Substitutions in a nanobody against a DUF1330 protein

The target is a DUF1330 domain-containing protein from Anaerofustis, or possibly one domain of it: MSYYFIVNIYLKEKSKPEEYKDYIDLVKPIVEKYGGEYLVRTDEITYLTDDYTPDRIIIIRFKDIHSLNKCFDSKEYKQIENKRTGFVRSEAVVIGGSDENM

The starting nanobody, numbered sequentially along its chain, is: QVQLQESGGGLEQAGDSLRLSCAASGLSSFINNLGWFRQAPGKEREFVAYISKGGGRTYYTNSVKGRFTISRDNAKNTVYLQMNSLKPEDTAVYYCARAIANLRLYDDESYAYWGQGTQVTVSS

The two are predicted to dock like this:
């Protein structure tokens, strides 16, 4: 059983994307420490409809829900999360899925 | 670490009102959806109500719709359950729980971190 953390990122000020970069550099090692695997982190997005226009999409796989919870409940993550919430709007879901190699 | 503490339970008469509180600590900016469950003596724990992080999505079990209201104050990290028009069948221990990442709202397996519970007793 895998869990996928999917985040749509919308820059609050599109002319200043670099303010979010500190969060991006800091968060990856934290996610990986707690067993998260980045499947996607991209701003190369083609919009197929007019009402779904994220600036960046992130997909992270966790092998179990407890690792996902520990990651985002951790002291390390909480120390940096304002570097995200201050500069971007985030829309997120977590989905459960079957392992495709089962 | 996520911790949840319920309060506000007590003994009420049918038709009365009572407000439960769930004080939460350690919630992240992403994983912050909360629910209420209850367990009557000799019965399985059952879903009562759910609230999303922003408060924009609420769900209720059918037996409490129109009588109970879930709300939250994110500045205080507290979720409330306002229980109006209480009935003897509302008698139970009420638990607050943090939802894990699926939307099976009725299943207690969809929730992590549970409080100790607060007793609500409604007499005729």
């Amino acid at each position: 059983m895998s869990y996928y953390f999917i985040v749509n990122i919308y820059l609050k000020e599109k002319s200043k994307p670099e303010e979010y970069k500190d969060y991006i550099d800091l968060v990856k090692p934290i996610v990986e420490k707690y067993g998260g695997e980045y499947l996607v982190r991209t701003d190369e997005i083609t919009y197929l409809t007019d009402d779904y226009t994220p600036d960046r999409i992130i997909i992270i796989r966790f092998k179990d829900i407890h690792s996902l919870n520990k990651c985002f409940d951790s002291k390390e993550y909480k120390q940096i999360e304002n570097k995200r919430t201050g500069f971007v709007r985030s829309e997120a879901v977590v989905i459960g899925g079957s392992d495709e190699n089962m | 670490q996520v911790q949840l503490q319920e309060s506000g339970g007590g003994l009420e008469q049918a038709g009365d009102s009572l407000r439960l509180s769930c004080a939460a600590s350690g919630l992240s900016s992403f994983i912050n959806n909360l629910g209420w469950f209850r367990q009557a003596p000799g019965k399985e724990r059952e879903f009562v109500a759910y609230i999303s992080k922003g408060g924009g999505r609420t769900y209720y079990t059918n037996s409490v719709k129109g009588r109970f209201t879930i709300s939250r104050d994110n500045a205080k990290n507290t979720v409330y359950l306002q229980m109006n028009s209480l009935k003897p069948e509302d008698t139970a221990v009420y638990y607050c729980a943090r939802a894990i990442a699926n939307l099976r709202l009725y299943d207690d397996e969809s929730y992590a971190y549970w409080g100790q519970g607060t007793q609500v007793t409604v007499s005729s």

All structures and binding outcomes here come from computed predictions, not measurements.

How would you characterise the impact of A101S, in the binder's CDR3, on the bound state? The bound state is predicted to be destabilised. Serine adds a polar hydroxyl, but neither the starting design nor the mutant can be placed reliably on the target, so no contacts explain the result. The start remains the working design.

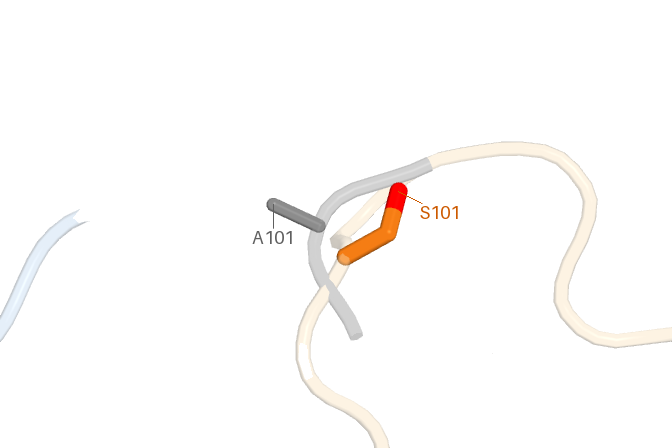
A101S, with no target residue near enough to draw; in these close-ups old side chains are gray, new ones orange and target residues blue. These views use one predicted model apiece and draw its polar contacts as dashes; only those that persist from model to model count as bonds in the text.

If S29D, in CDR1, were the only difference from the working design, would binding remain the same? No, it is predicted to increase. A credible pose now appears. D29 forms a salt bridge with the target's R84, hydrogen-bonds through the backbone to E81 and rests against T85. Pairing with the positive R84 apparently outweighs the nearby negative charge of E81. This mutant becomes the working design.

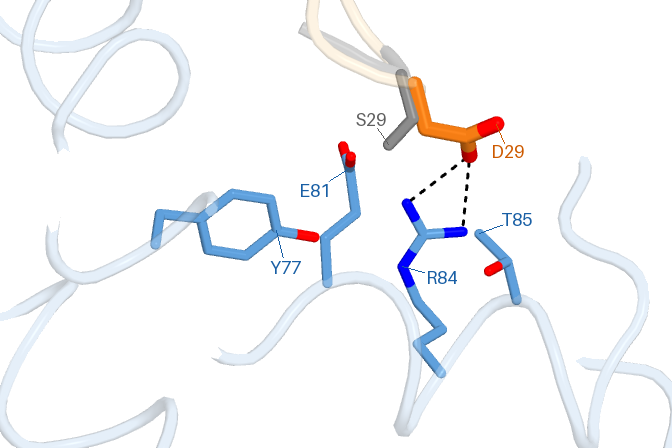
S29D with target residues Y77, E81, R84 and T85.

How would binding shift if the binder took on R104A and Y113L, both in CDR3? It is predicted to weaken greatly, and the pose becomes uncertain. R104 has no lasting contact with the target and Y113 only grazes the target's D73, so lost contacts explain little. Neither substitution can be blamed individually, and neither is kept.

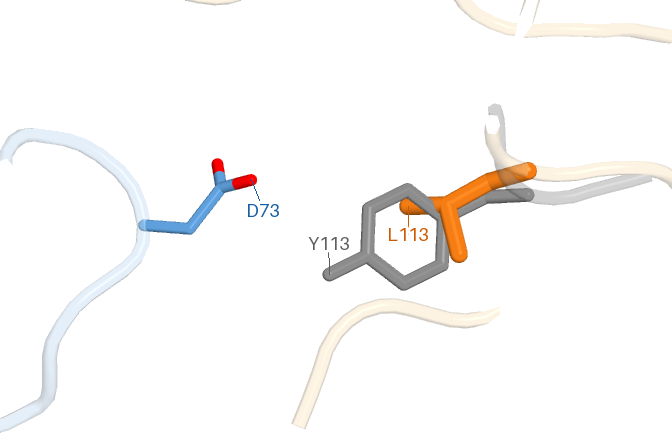
Y113L overlaid on the earlier pose, with the target's D73.

What does D29F do to the bound state? It strongly destabilises the modelled complex, leaving no dependable pose. Phenylalanine cannot form aspartate's salt bridge with the target's R84, and a bulky nonpolar ring probably suits this charged stretch of helix poorly. D29 stays.

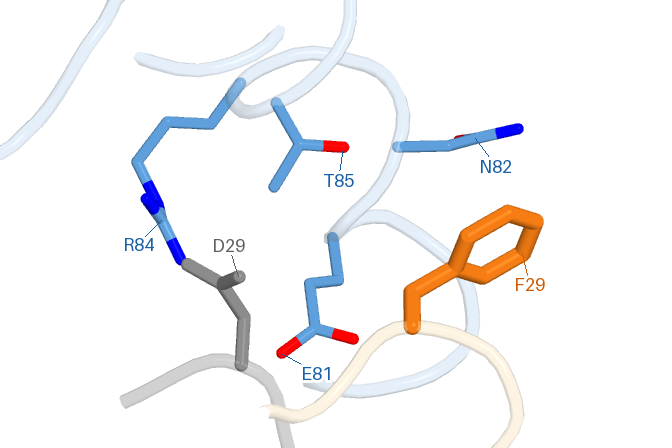
D29F overlaid on the earlier pose, with target residues E81, N82, R84 and T85.

With R98P in CDR3 as the only change, would binding stay the same? No, it is expected to decrease. R98 forms a salt bridge with the target's D73, whereas proline makes no stable contact. The pose shifts: the binder's I31 moves from N69 to D73, and A101 leaves V94. New hydrogen bonds from the binder's S28 to F72 and S110 to N69 apparently fail to compensate. R98 is retained.

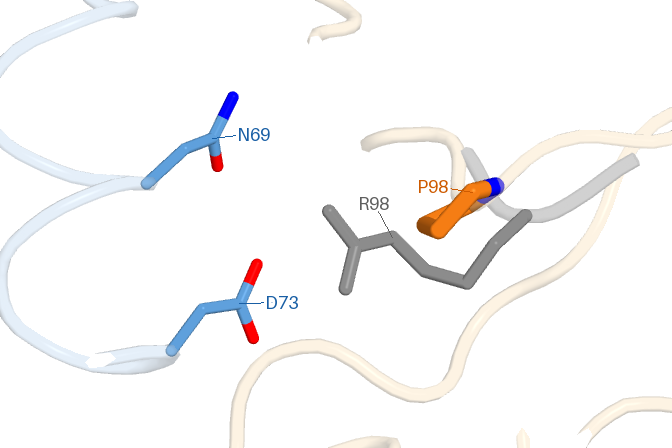
R98P with target residues N69 and D73.

Which way would binding move with D29S in CDR1 and I100L in CDR3? The prediction is that it weakens. S29 hydrogen-bonds to the target's E81 and R84 but gives up the salt bridge. L100 keeps isoleucine's contact with N69 and loses the one with I65, while the binder's Y113 settles against D73. Either loss could contribute, and the pair is dropped.

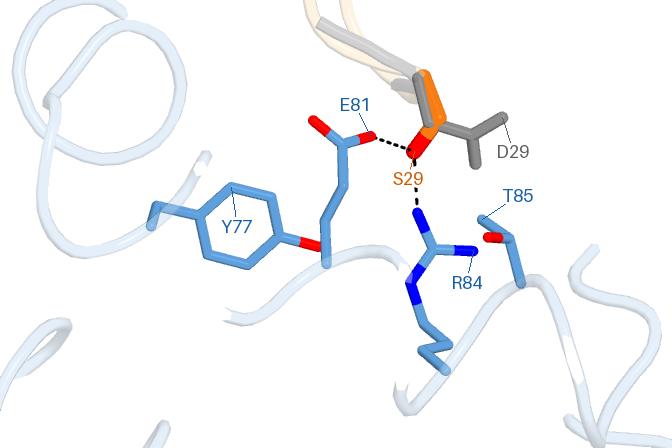
D29S with target residues Y77, E81, R84 and T85.

How do D29K and the CDR3 substitution L103F affect the bound state? It is predicted to be far less stable, with no reliable placement. Lysine puts a positive charge where aspartate pairs with the target's R84, so repulsion is plausible. L103 has no consistent target contact at this stage, and the effect of enlarging it cannot be separated out. The working design is unchanged.

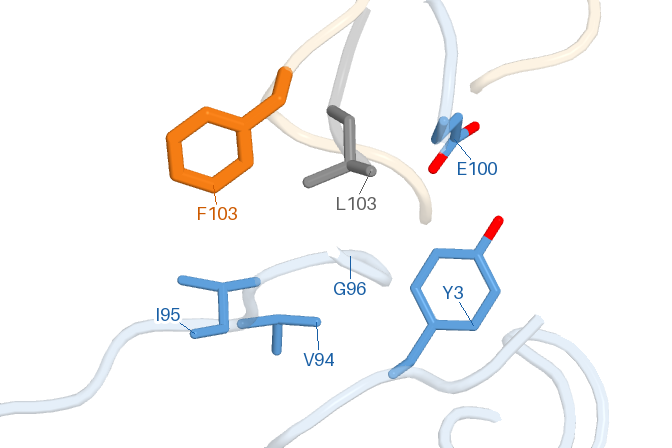
L103F overlaid on the earlier pose, with target residues Y3, V94, I95, G96 and E100.

If I31L in CDR1 and R104N in CDR3 were the only differences, would binding remain the same? No, a large increase is predicted. Isoleucine lies against the target's N69 and F72, whereas leucine, branching farther from the backbone, meets F72 and D73. Position 104 has no steady partner before or after. CDR3 also resettles: L103 gains the target's strand residues V94 and I95, while I100 leaves I65 and A101 leaves V94. This mutant cannot divide the credit between its substitutions, and both enter the working design.

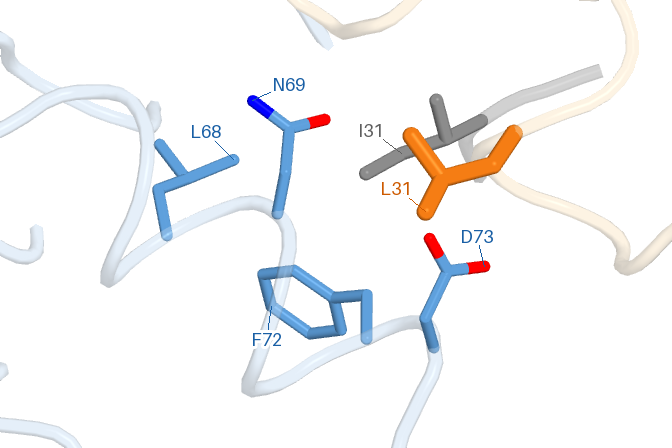
I31L with target residues L68, N69, F72 and D73.

How would binding respond to G26I and L31I, both in CDR1? It is expected to weaken sharply, and the model no longer settles on a pose. G26 only brushes the target's K78, but glycine permits backbone shapes that isoleucine resists. The second substitution replaces the leucine lying against F72 and D73. Either could be responsible, and both are discarded.

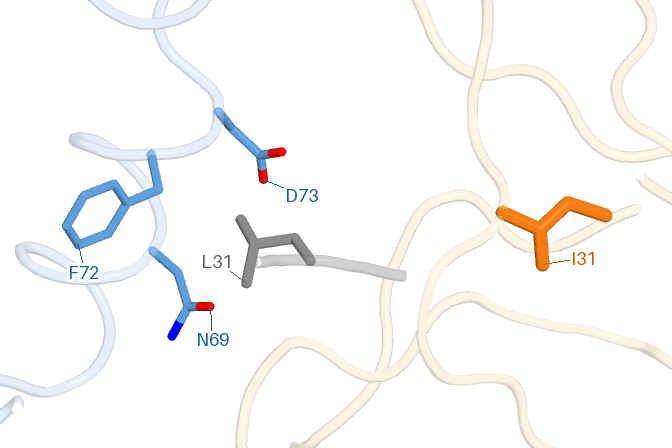
L31I overlaid on the earlier pose, with target residues N69, F72 and D73.

What is the impact of S28L in CDR1, together with Y113S, on the bound state? It is heavily destabilised in the prediction, with no trustworthy pose. S28 skims the target's F72, K78 and E81, where leucine may be too large. Y113S removes a ring that might support the binder's own loop. These slight contacts settle neither possibility, and the working design stands.

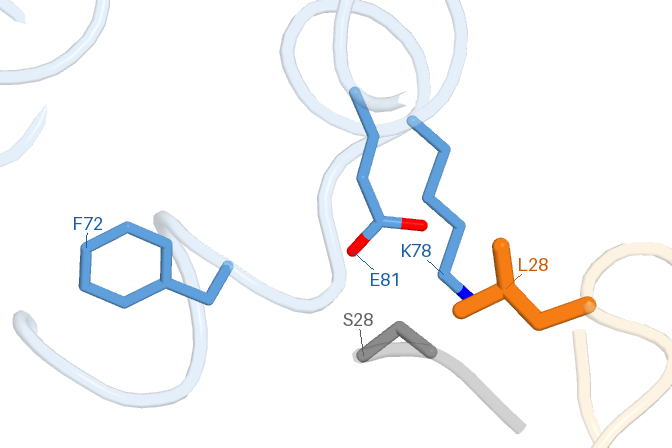
S28L overlaid on the earlier pose, with target residues F72, K78 and E81.

Would binding be unchanged with R98H alone? No, it is predicted to fall steeply, and the pose is in doubt. Histidine is shorter than arginine and mostly uncharged at neutral pH, making it a poor salt-bridge partner for the target's D73. As with proline, losing that pairing is the likely cause. R98 stays.

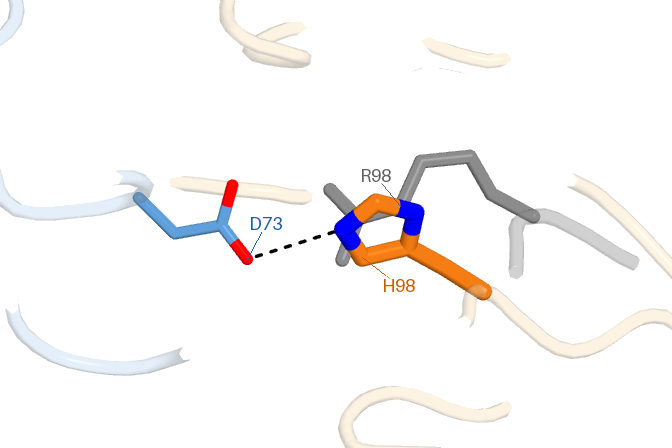
R98H with the target's D73.

How would binding shift if the binder took on I100V? It would likely weaken, according to the model. Valine, one carbon smaller, still touches the target's N69, but the binder's L103 loses Y3, V94 and I95. A101 regains V94 and S28 hydrogen-bonds to the backbone of F72, apparently without making up the difference. Isoleucine may help position the rest of CDR3, and it is kept.

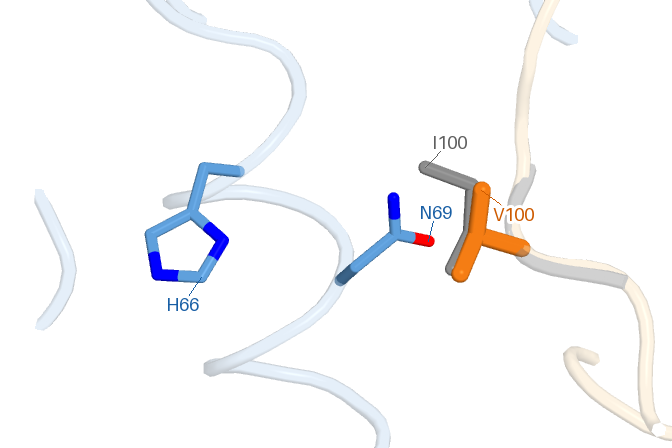
I100V with target residues H66 and N69.

How would you characterise the impact of D29S by itself on the bound state? The predicted destabilisation is large. Serine keeps the backbone hydrogen bond to the target's E81, and hydrogen-bonds to R84 in place of the salt bridge. The binder's S28 gains a hydrogen bond to F72, but L31 loses D73 and L103 loses Y3 and V94. A neutral hydroxyl seems unable to stand in for the charge, so D29 remains.

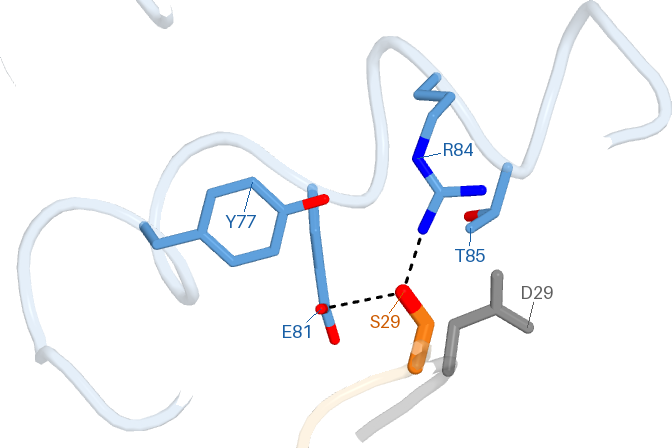
D29S with target residues Y77, E81, R84 and T85.

If G26T were the only difference, would binding remain the same? No, it is predicted to drop greatly, with no convincing pose. Glycine's faint contact with the target's K78 hardly explains this. Threonine, like isoleucine, branches next to the backbone and may distort CDR1. The working design keeps G26.

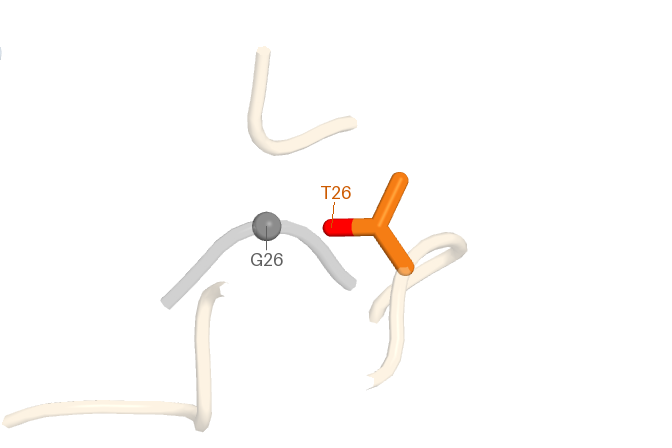
G26T overlaid on the earlier pose, with no target residue near enough to draw.

What would L31I alone do to binding? It is expected to weaken it greatly. Isoleucine returns to the target's N69 and F72, giving up D73, and the binder's L103 loses Y3, V94 and I95. Because N104 is still present, this mutant shows that leucine matters in its own right, perhaps by seating the binder so that CDR3 reaches the strands. L31 stays.

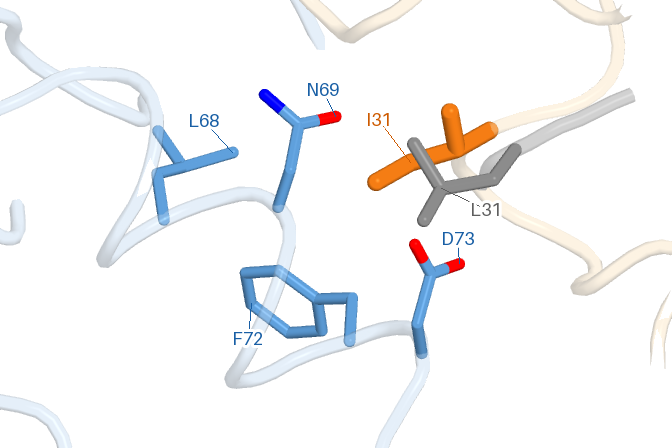
L31I with target residues L68, N69, F72 and D73.

How does the bound state fare with S28K and F30Y, both in CDR1? It is predicted to be much less stable, and its geometry is unresolved. F30 nestles among the target's F5, V7, F72, R84, S90 and A92, a largely nonpolar pocket between strands and helices. Tyrosine's hydroxyl may not fit there, while lysine at 28 could be repelled by the target's K78. Neither substitution is adopted.

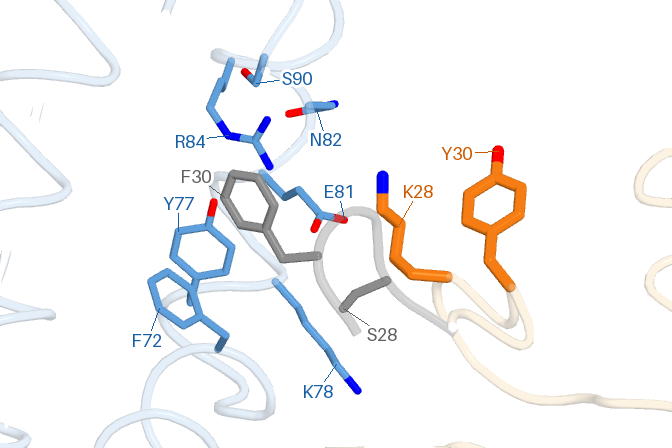
F30Y and S28K overlaid on the earlier pose, with target residues including F72, K78, E81, R84 and S90.

Would binding hold steady with S28G and F30Y? No, a large decrease is predicted, again without a clear pose. Glycine adds neither bulk nor charge near the target's K78, which makes the shared F30Y the likelier culprit. However, glycine could loosen the loop, and F30Y is not tested alone. S28 and F30 remain.

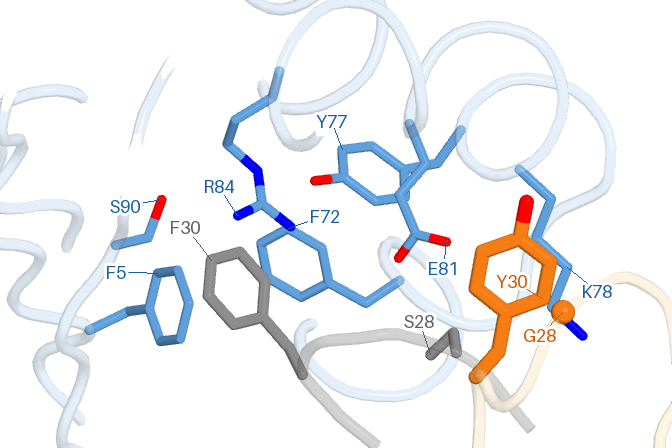
F30Y and S28G overlaid on the earlier pose, with target residues including F5, F72, K78, R84 and S90.

How would binding shift with Y113F? The model suggests it would stay about the same. Both rings just reach the target's D73, so the hydroxyl seems dispensable. The binder's L103 loses V94 at no evident cost. The working design keeps Y113.

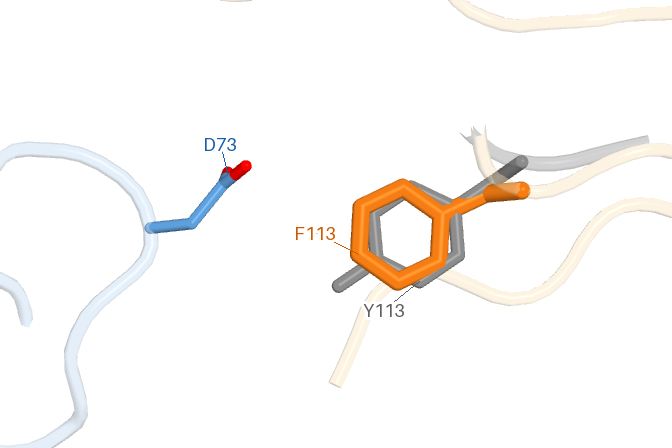
Y113F with the target's D73.

What is the impact of A101M on the bound state? It is predicted to be stabilised. Methionine preserves alanine's backbone hydrogen bond to the target's N69 and extends to F5, L68, F72 and V94. Its flexible, nonpolar side chain probably fills a hydrophobic space between helix and strands that neither alanine nor serine could fill. The substitution is carried forward.

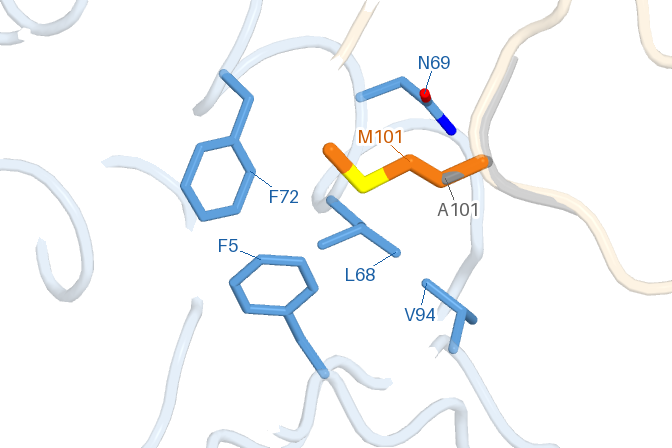
A101M with target residues F5, L68, N69, F72 and V94.

This mutant, carrying S29D, I31L, A101M and R104N, is the best overall, with a confidently modelled interface and far better predicted binding than the start: QVQLQESGGGLEQAGDSLRLSCAASGLSDFLNNLGWFRQAPGKEREFVAYISKGGGRTYYTNSVKGRFTISRDNAKNTVYLQMNSLKPEDTAVYYCARAIMNLNLYDDESYAYWGQGTQVTVSS

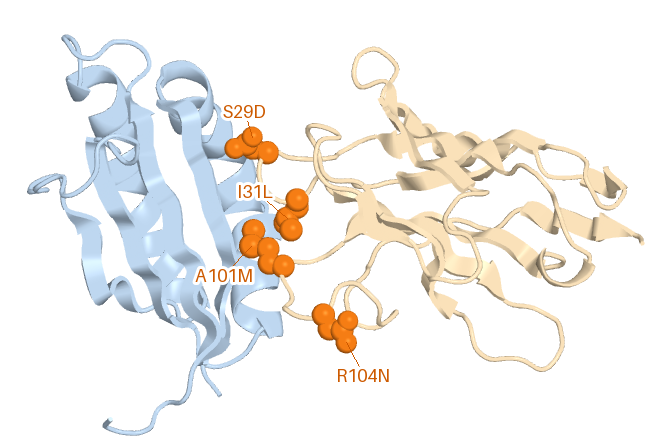
The final complex, with the target pale blue, the binder pale orange and side chains that differ from the start as orange spheres.

The predictions favor a binder that fills the target's nonpolar surface between helices and strands and pairs with the charges beside it. On the binder, that means phenylalanine at 30 for the pocket around F5, V7 and F72, leucine at 31 against F72 and D73, and methionine at 101 reaching L68 and V94. I100 lies against the target's N69, N102 against I65, and L103 against Y3, V94 and I95. The favored charges are aspartate at 29 for the target's R84 and arginine at 98 for its D73.

The predictions argue against losing either salt bridge, using isoleucine at 31, shortening 100 to valine, or replacing G26 with a branched residue. Tyrosine at 30, substitutions at 28 and nonaromatic residues at 113 also look unfavorable, though that evidence comes only from double mutants.